Interviewer: How does a small helical protein grip a surface where greasy side chains lie among charges of both signs? That is the problem posed by this site on PhoB, the bacterial phosphate regulon transcriptional regulator.

The target sequence is: MKPQHKVLLVDDEADILELLQYNLEKEGYQVRTALNGKKGVEEARHFSPDLVLLDIMMPEQDGVETCRQLRELPEMQNAYIIFLTARAEEYSEIAAFEVGADDYIIKPIKPRALMSRLSALFRRETKKKKSDSKISIGDLVIDRSSYTVSIREEQVTLPKKEFELLYFLAQNPTKVFSRDDLLHNIWGSDVYVLARTVDVHIRKVREKIGEGYITTVKGVGYKFELN

The starting minibinder is: GEEERRRREEIIDQMLEFYFGDDEKMREFAKEVLLERAKRSPADLAIILAAYDIESGPAFAAAAKSEEERELYERLFIKLLAAIIKEYRKKKQ

Structure prediction before any mutation:
């Protein structure tokens, strides 16, 4: 019996919530909805979702601010946050990842495509769960089983995709991966995010663990190498 | 059977065509037919939802000749689906 993953939907359009909730529940997810960002944050505290689908353009409190508040909650440390956006504009995408979102989906949201994406996401997570997966290199400790990172024994918080990117590189030290390699391995084969997404995530990781672990190989990609 | 399924799909496609057409009376008629069929039949609900998943269906996509019309039809389709789902869920009580 597979575990029932919990999904929180936050969008100010009730018709979209109705459509997505029906389709997600049909696929076996436990679903809660919120019509605005403030109620979304409150619902997340009590529901402890595994994934949040979050509209960017909402009145009063937009999705970017809502994501920032969600990431401050202990219950949301290991949850996926995926933005829903009308358009994949460069500035909006960068802002989303700056506040700790893991991915985005362009509206209109087609239920079949969404279900496929979520299924692939959770399948990858389940597959990786069972190994002894602690990596210690220099002052850095990465624990895959608990999704925790520490530097000099001080815990550092990384959203799921930042963590997965760091862990993947650290598992393959000194090996250079292109942006496309990293997109495929971290976001999967049905990738809709821009290759620049990798660059943003690398920068966010460096800000949190320091510059001495991930090296840019100019014109080629990135590698993990303690300097 | 296969013939009954094909006939069912043809009726739903025709109603979707009316729903996105210019005639308000035919739009309301189509909405009522789609609602009633989905409420009585999970198979019909599935066909209607599938039409949305394939990029608004062939007839719907062909009718939208501008990005403005495409966006309008998309909003109308979502509104229709939400209404249908609400009524279907009320029936299940």
């Amino acid at each position: 019996m597979k575990p029932q993953h919990k999904v929180l939907l936050v969008d100010d359009e009730a018709d979209i919530l109705e459509l997505l909730q029906y389709n997600l529940e049909k696929e076996g997810y436990q679903v809660r909805t919120a019509l605005n960002g403030k109620k979304g944050v409150e619902e997340a505290r009590h529901f402890s979702p595994d994934l949040v689908l979050l509209d960017i353009m909402m009145p009063e409190q937009d999705g970017v601010e809502t994501c920032r508040q969600l990431r401050e909650l202990p219950e949301m440390q290991n949850a996926y946050i995926i933005f829903l956006t009308a358009r994949a504009e460069e500035y909006s995408e960068i802002a989303a990842f700056e506040v700790g979102a893991d991915d985005y989906i362009i509206k209109p949201i087609k239920p079949r495509a969404l279900m496929s994406r979520l299924s692939a996401l959770f399948r990858r997570e389940t597959k990786k769960k069972k190994s002894d997966s602690k990596i210690s290199i220099g002052d850095l400790v990465i624990d895959r089983s608990s999704y925790t990172v520490s530097i000099r024994e001080e815990q550092v918080t990384l959203p799921k995709k930042e963590f997965e990117l760091l862990y993947f590189l650290a598992q393959n030290p000194t090996k250079v991966f292109s942006r496309d390699d990293l997109l495929h391995n971290i976001w999967g084969s049905d990738v809709y995010v821009l290759a620049r997404t990798v660059d943003v995530h690398i920068r966010k990781v460096r800000e949190k663990i320091g510059e001495g672990y991930i090296t840019t190989v100019k014109g080629v990609g990135y590698k993990f190498e303690l300097n | 059977g296969e013939e009954e399924r094909r006939r069912r799909e043809e009726i739903i496609d025709q109603m979707l065509e009316f729903y996105f057409g210019d005639d308000e009376k035919m739009r309301e008629f189509a909405k009522e037919v789609l609602l009633e069929r989905a409420k009585r039949s999970p198979a019909d609900l599935a066909i209607i939802l599938a039409a949305y998943d394939i990029e608004s269906g062939p007839a719907f996509a062909a009718a939208a000749k501008s990005e403005e019309e495409r966006e309008l039809y998309e909003r109308l389709f979502i509104k229709l689906l939400a209404a249908i789902i609400k009524e279907y869920r009320k029936k299940k009580q």

Designer: It has to cover the nonpolar parts while giving nearby charges suitable partners. The target offers Leu19, Tyr22, Pro108 and Pro111 for packing, with acidic Asp15, Glu18 and Glu25 and basic Lys110 and Arg112 around them. The starting binder meets these with its third and fourth helices. All the structures and binding effects we discuss are computed, and none is measured.

Interviewer: Take Y52I. The binder's Tyr52, in helix 3, packs against the target's Lys110 and Pro111 and has a backbone hydrogen bond with Lys110. What does isoleucine do there?

Designer: The mutant ranks higher and becomes the incumbent, the design that further edits build on and are compared with. Ile52 has no lasting target contact, and the pose shifts. In helix 3, Leu45 and Leu49 leave the target's Tyr22, and Asp53 stops packing on its Pro111. Meanwhile the binder's Tyr19, in helix 1, settles against the target's Leu19 and Pro111 and gains a backbone hydrogen bond with its Asn23. Removing the large ring probably allows a better seating.

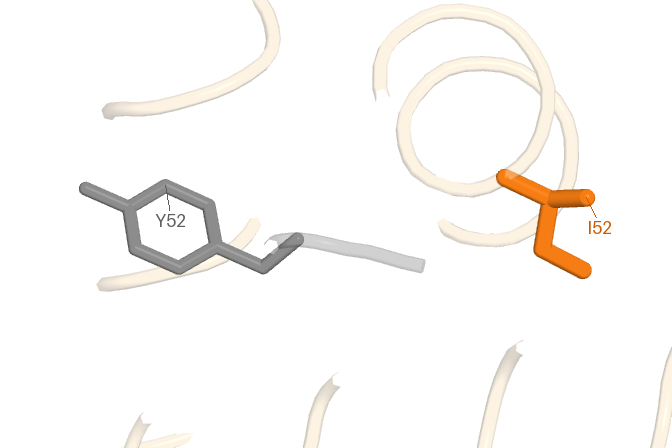
The Y52I site, with the old binder laid onto the new pose and no target residue near enough to draw; close-ups show old side chains in gray, new ones in orange and target residues in blue. In every panel, a dashed line is a polar contact in that particular model; the description keeps to bonds found in a majority of the models.

Interviewer: K86A shortens a lysine in binder helix 4 that rests against the target's Glu18. How does it fare?

Designer: It is a large predicted loss, so Lys86 stays. No reliable pose emerges. Alanine has neither the reach nor the positive charge of lysine, and either could matter beside an acidic residue.

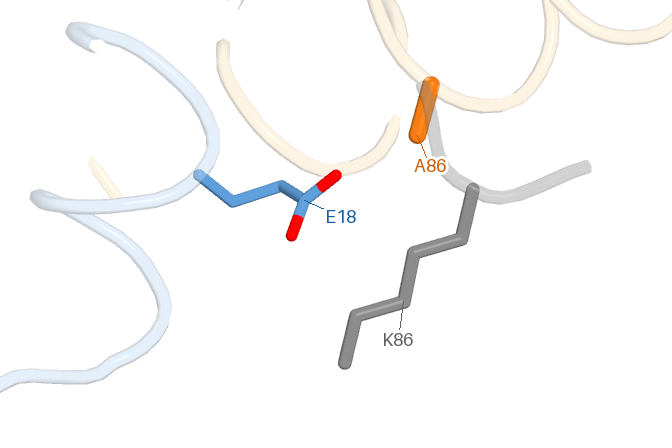
K86A overlaid on the earlier design's pose, with the target's Glu18.

Interviewer: What about E36K, a charge reversal in binder helix 2? Glu36 has no persistent contact with the target.

Designer: That mutant ranks far lower, without a dependable pose, and is set aside. The contacts don't explain it. An effect on the binder's own fold or overall charge is possible, but that is a guess.

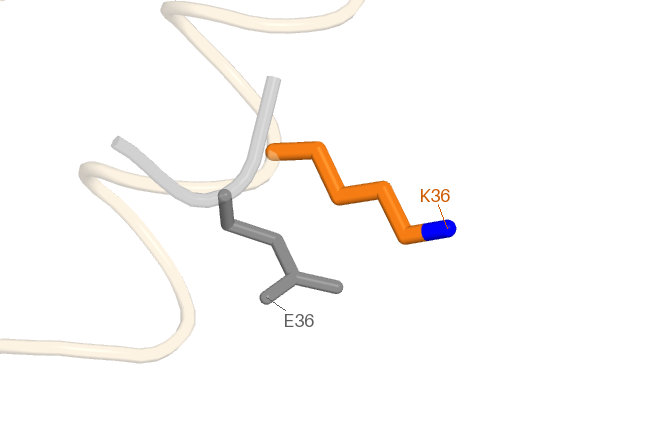
E36K overlaid on the earlier design's pose, with no target residue within drawing range.

Interviewer: R75E reverses a charge in helix 4, where the binder's Arg75 forms a salt bridge with the target's Glu13. What follows?

Designer: It is far inferior by the score, and the arginine is kept. The binder takes a different pose, in which Glu75 has no stable partner on the target. Putting one acid opposite another probably turns an attraction into a repulsion.

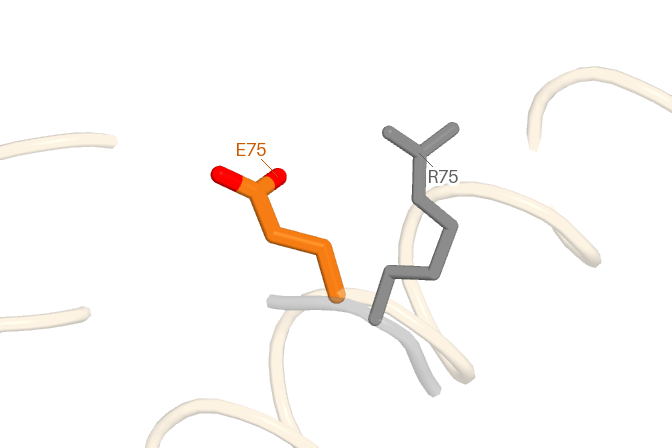
The R75E site, with the old binder laid onto the new pose and no target residue close enough to show.

Interviewer: E17Q removes a charge in binder helix 1 while keeping nearly the same shape. Glu17 only grazes the target's Arg112. Does it matter?

Designer: The predicted loss is large, and Glu17 remains. The mutant cannot be placed on the target with confidence. So light a contact hardly accounts for that, though a negative charge near arginine may help even without close packing.

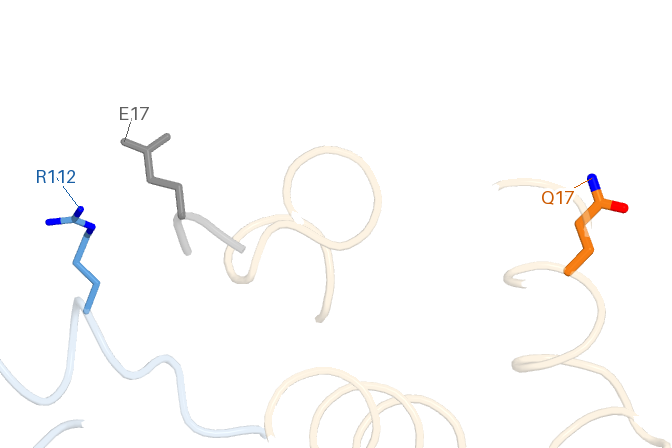
E17Q overlaid on the earlier design's pose, beside the target's Arg112.

Interviewer: Next door is F18E. The binder's Phe18 just brushes the target's Lys110, Pro111 and Arg112. What comes of trading the ring for an acid?

Designer: A predicted gain, and a new incumbent. The binder's Glu18 forms a salt bridge with the target's Lys110, and its backbone hydrogen-bonds to the backbone of Arg112. Binder Glu17 now makes a salt bridge with Arg112 too, although binder Phe20 loses its packing on the target's Leu19. This basic patch seems better served by a carboxylate than by a loosely held ring.

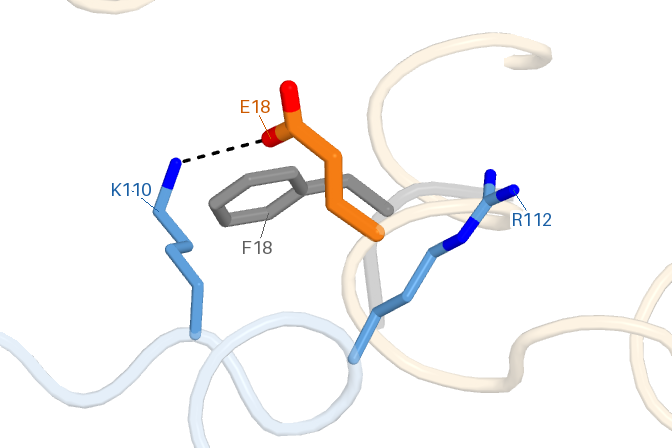
F18E with the target's Lys110 and Arg112.

Interviewer: One mutant combines K25E and V33S in helix 2, A50G in helix 3 and Y73L in helix 4. None of those binder residues touches the target consistently. What is the result?

Designer: The combination is superior by the score, and all four edits pass into the incumbent. The new residues don't hold any target contact either. Elsewhere, however, binder Phe20 regains the target's Leu19, and binder Tyr88 packs on the target's Tyr22. The helices may settle a little differently, but no single edit can take the credit.

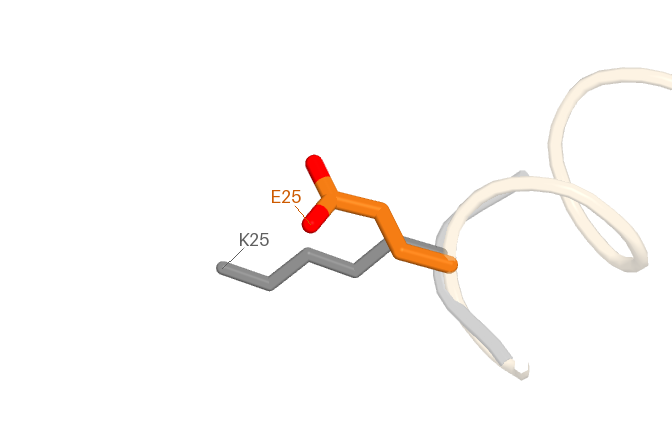
The K25E site, with no target residue near enough to appear.

Interviewer: Another combines E18F, E36R, E74N and K79R. The binder's Glu18 holds the target's Lys110 and Arg112, while Glu36 has no regular partner there. In helix 4, Glu74 packs on the target's Pro108 and Lys79 on its Asp15. Where does this one rank?

Designer: Far lower, with no trustworthy pose, so none of it is kept. It undoes the favorable F18E edit and again puts a positive charge at binder position 36, where lysine alone fares badly. Both are plausible contributors, but their effects can't be separated from those of the other edits.

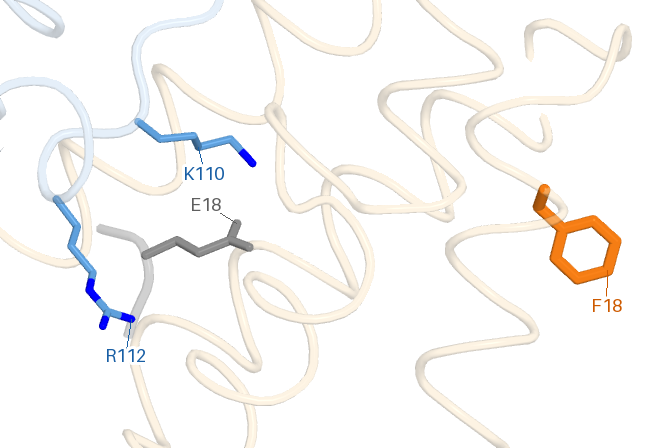
E18F overlaid on the earlier design's pose, with the target's Lys110 and Arg112.

Interviewer: E69N replaces an acid in binder helix 4 that makes no sustained target contact. What happens?

Designer: The ranking is essentially unchanged, and the incumbent stands. Asn69 also stays clear of the target, so the charge here appears dispensable.

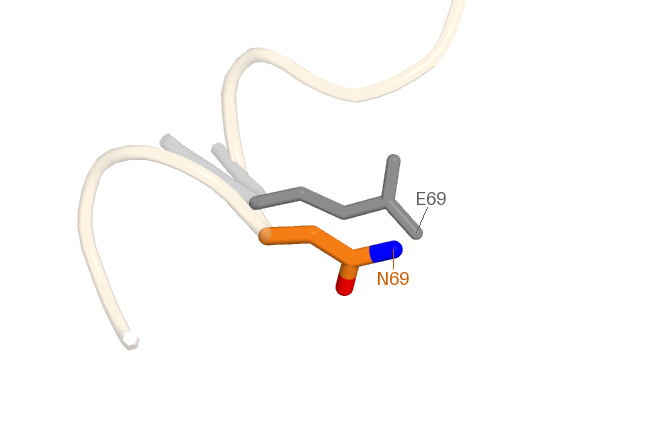
The E69N site, with no target residue in drawing range.

Interviewer: Y88F takes the hydroxyl off a ring in binder helix 4 that lies against the target's Tyr22. What is the effect?

Designer: The two are about level by the score, so Tyr88 stays. Phe88 packs on the same target tyrosine, which suggests that the ring supplies the contact and the hydroxyl adds little.

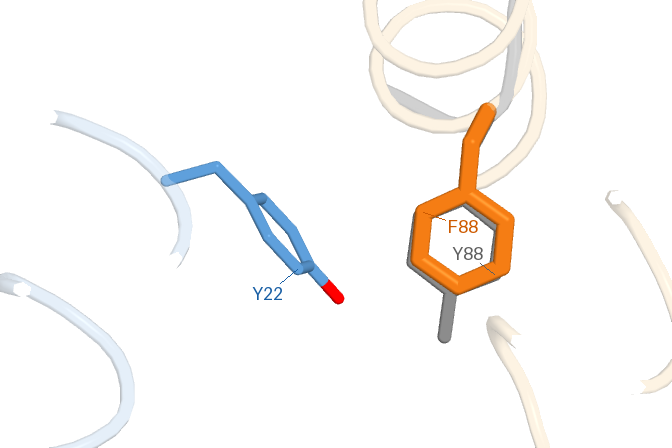
Y88F against the target's Tyr22.

Interviewer: A59E adds a charge in a binder loop, where Ala59 has no settled contact with the target. How does it compare?

Designer: There is no clear predicted gain or loss, and the edit isn't adopted. Glu59 finds no target partner, and the loop presumably has room for it.

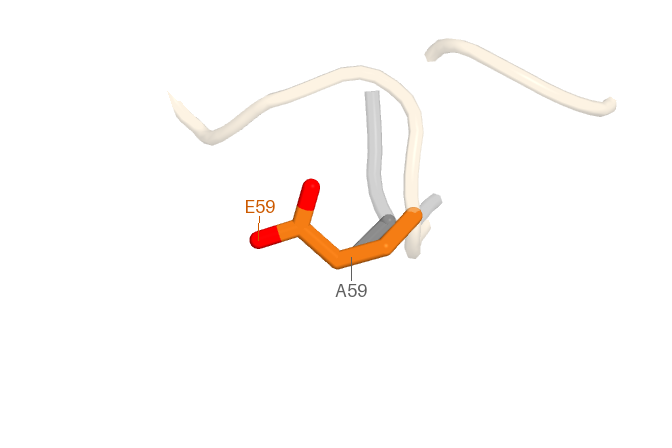
The A59E site, with no target residue close enough to draw.

Interviewer: E17D shortens the helix 1 acid that now packs on the target's Arg112 and forms a salt bridge with it. What does the shorter reach do?

Designer: The mutant ranks about the same, leaving Glu17 in place. Asp17 keeps both the packing and the salt bridge. Set beside the glutamine result, which comes from an earlier incumbent, this suggests that charge matters more here than length.

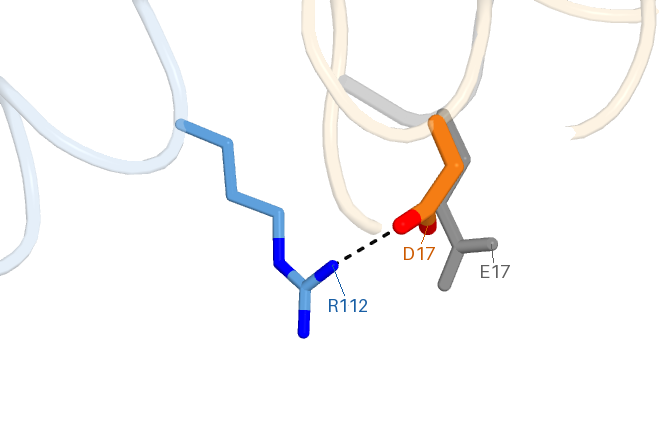
E17D beside the target's Arg112.

Interviewer: E67P introduces proline in binder helix 4, where Glu67 makes only glancing contact with the target's Arg87. How does that go?

Designer: It is roughly a tie, and the incumbent carries on. Pro67 has no regular target contact, so that light touch seems expendable. Proline often disrupts helices, but this position is near the start of one, where it is more easily accommodated.

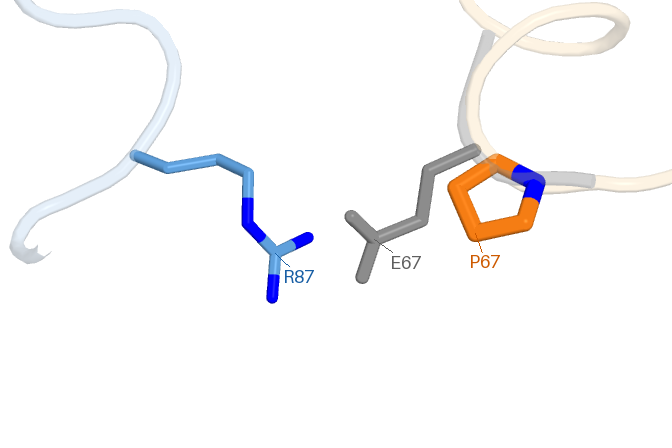
E67P with the target's Arg87.

Interviewer: Consider E17V, Y19F, D23E and I85R together. Binder Glu17 pairs with the target's Arg112. Binder Tyr19 packs on the target's Leu19, Lys110 and Pro111, with a backbone hydrogen bond involving its Asn23. Binder Asp23, in a loop, hydrogen-bonds to the target's Tyr22 and forms a salt bridge with its Lys26. And binder Ile85, in helix 4, packs on the target's Glu18, Leu19 and Tyr22. What is predicted?

Designer: A large loss, and all four edits are dropped. No convincing pose is found. Valine removes the charge facing Arg112, arginine brings a charge into largely nonpolar packing, phenylalanine lacks a hydroxyl, and glutamate lengthens a well-connected acid. Any of these could contribute, and this mutant doesn't tell us which does.

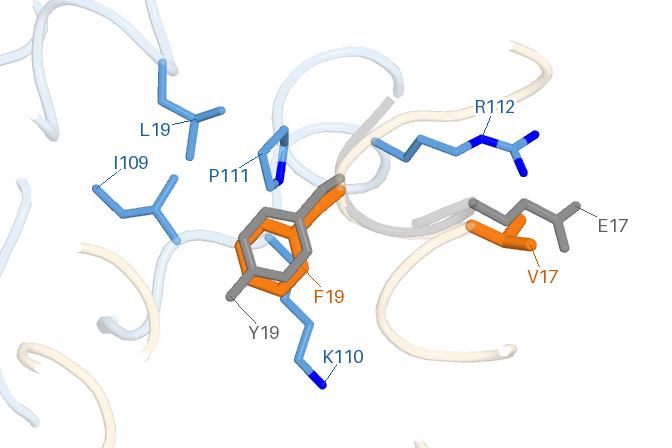
Y19F and E17V with the target's Leu19, Ile109, Lys110, Pro111 and Arg112.

Interviewer: Y19W enlarges that same helix 1 ring, which sits against the target's Leu19, Lys110 and Pro111 and has the hydrogen bond to Asn23. How does tryptophan do?

Designer: It is inferior by the score, so Tyr19 is retained. Trp19 keeps the same packing partners and a backbone hydrogen bond with Asn23, so the contacts give no explanation. The bulkier ring may simply fit less comfortably.

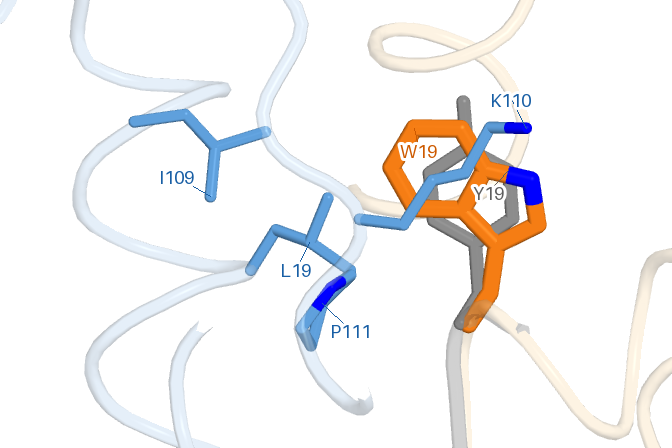
Y19W among the target's Leu19, Ile109, Lys110 and Pro111.

Interviewer: L34I moves a side-chain branch in binder helix 2, where Leu34 has no enduring target contact. What changes?

Designer: The rank hardly moves, and Leu34 stays. Ile34 makes no lasting contact either, and one nonpolar residue apparently serves as well as the other.

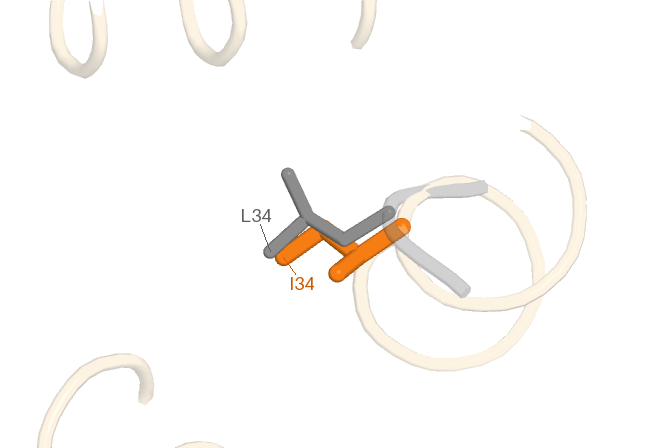
The L34I site, with no target residue near enough to show.

Interviewer: Which design comes out best overall?

Designer: The one carrying Y52I, F18E, K25E, V33S, A50G and Y73L. It ranks far higher than the start, and its interface is predicted with confidence.

Its sequence is: GEEERRRREEIIDQMLEEYFGDDEEMREFAKESLLERAKRSPADLAIILGAIDIESGPAFAAAAKSEEERELLERLFIKLLAAIIKEYRKKKQ

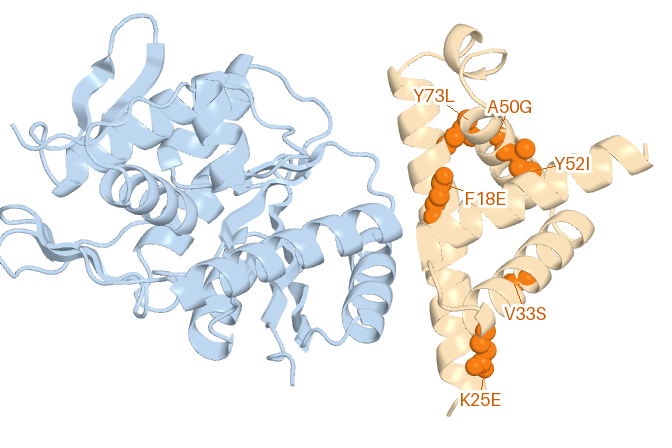
The whole final complex, with the target in pale blue, the binder in pale orange and side chains that differ from the start as orange spheres.

Interviewer: So what does this target want from a binder?

Designer: The predictions favor a nonpolar center bordered by matched charges, supplied mainly by binder helices 1 and 4. The binder's Tyr19, Phe20, Met26, Ile78, Ile85 and Tyr88 together cover the target's Leu19, Tyr22 and Pro111. An aromatic ring seems sufficient at binder position 88, while position 19 prefers tyrosine to tryptophan.

Facing the target's Lys110 and Arg112, they favor acids: glutamate at binder position 18 and either glutamate or aspartate at 17. Binder Glu55 also pairs with Lys110, and binder Asp23 with the target's Lys26. The target's acidic side is met by bases, with binder Arg75 at Glu13, Lys79 at Asp15, Lys86 at Glu18, and Arg89 at Glu18 and Glu25. Of those, only Arg75 and Lys86 are tested singly.

The predictions argue against neutralizing binder position 17, reversing the charge at 75, cutting 86 back to alanine, or restoring the rings at 18 and 52. They also disfavor lysine at binder position 36, so a residue with no steady target contact isn't always free to change.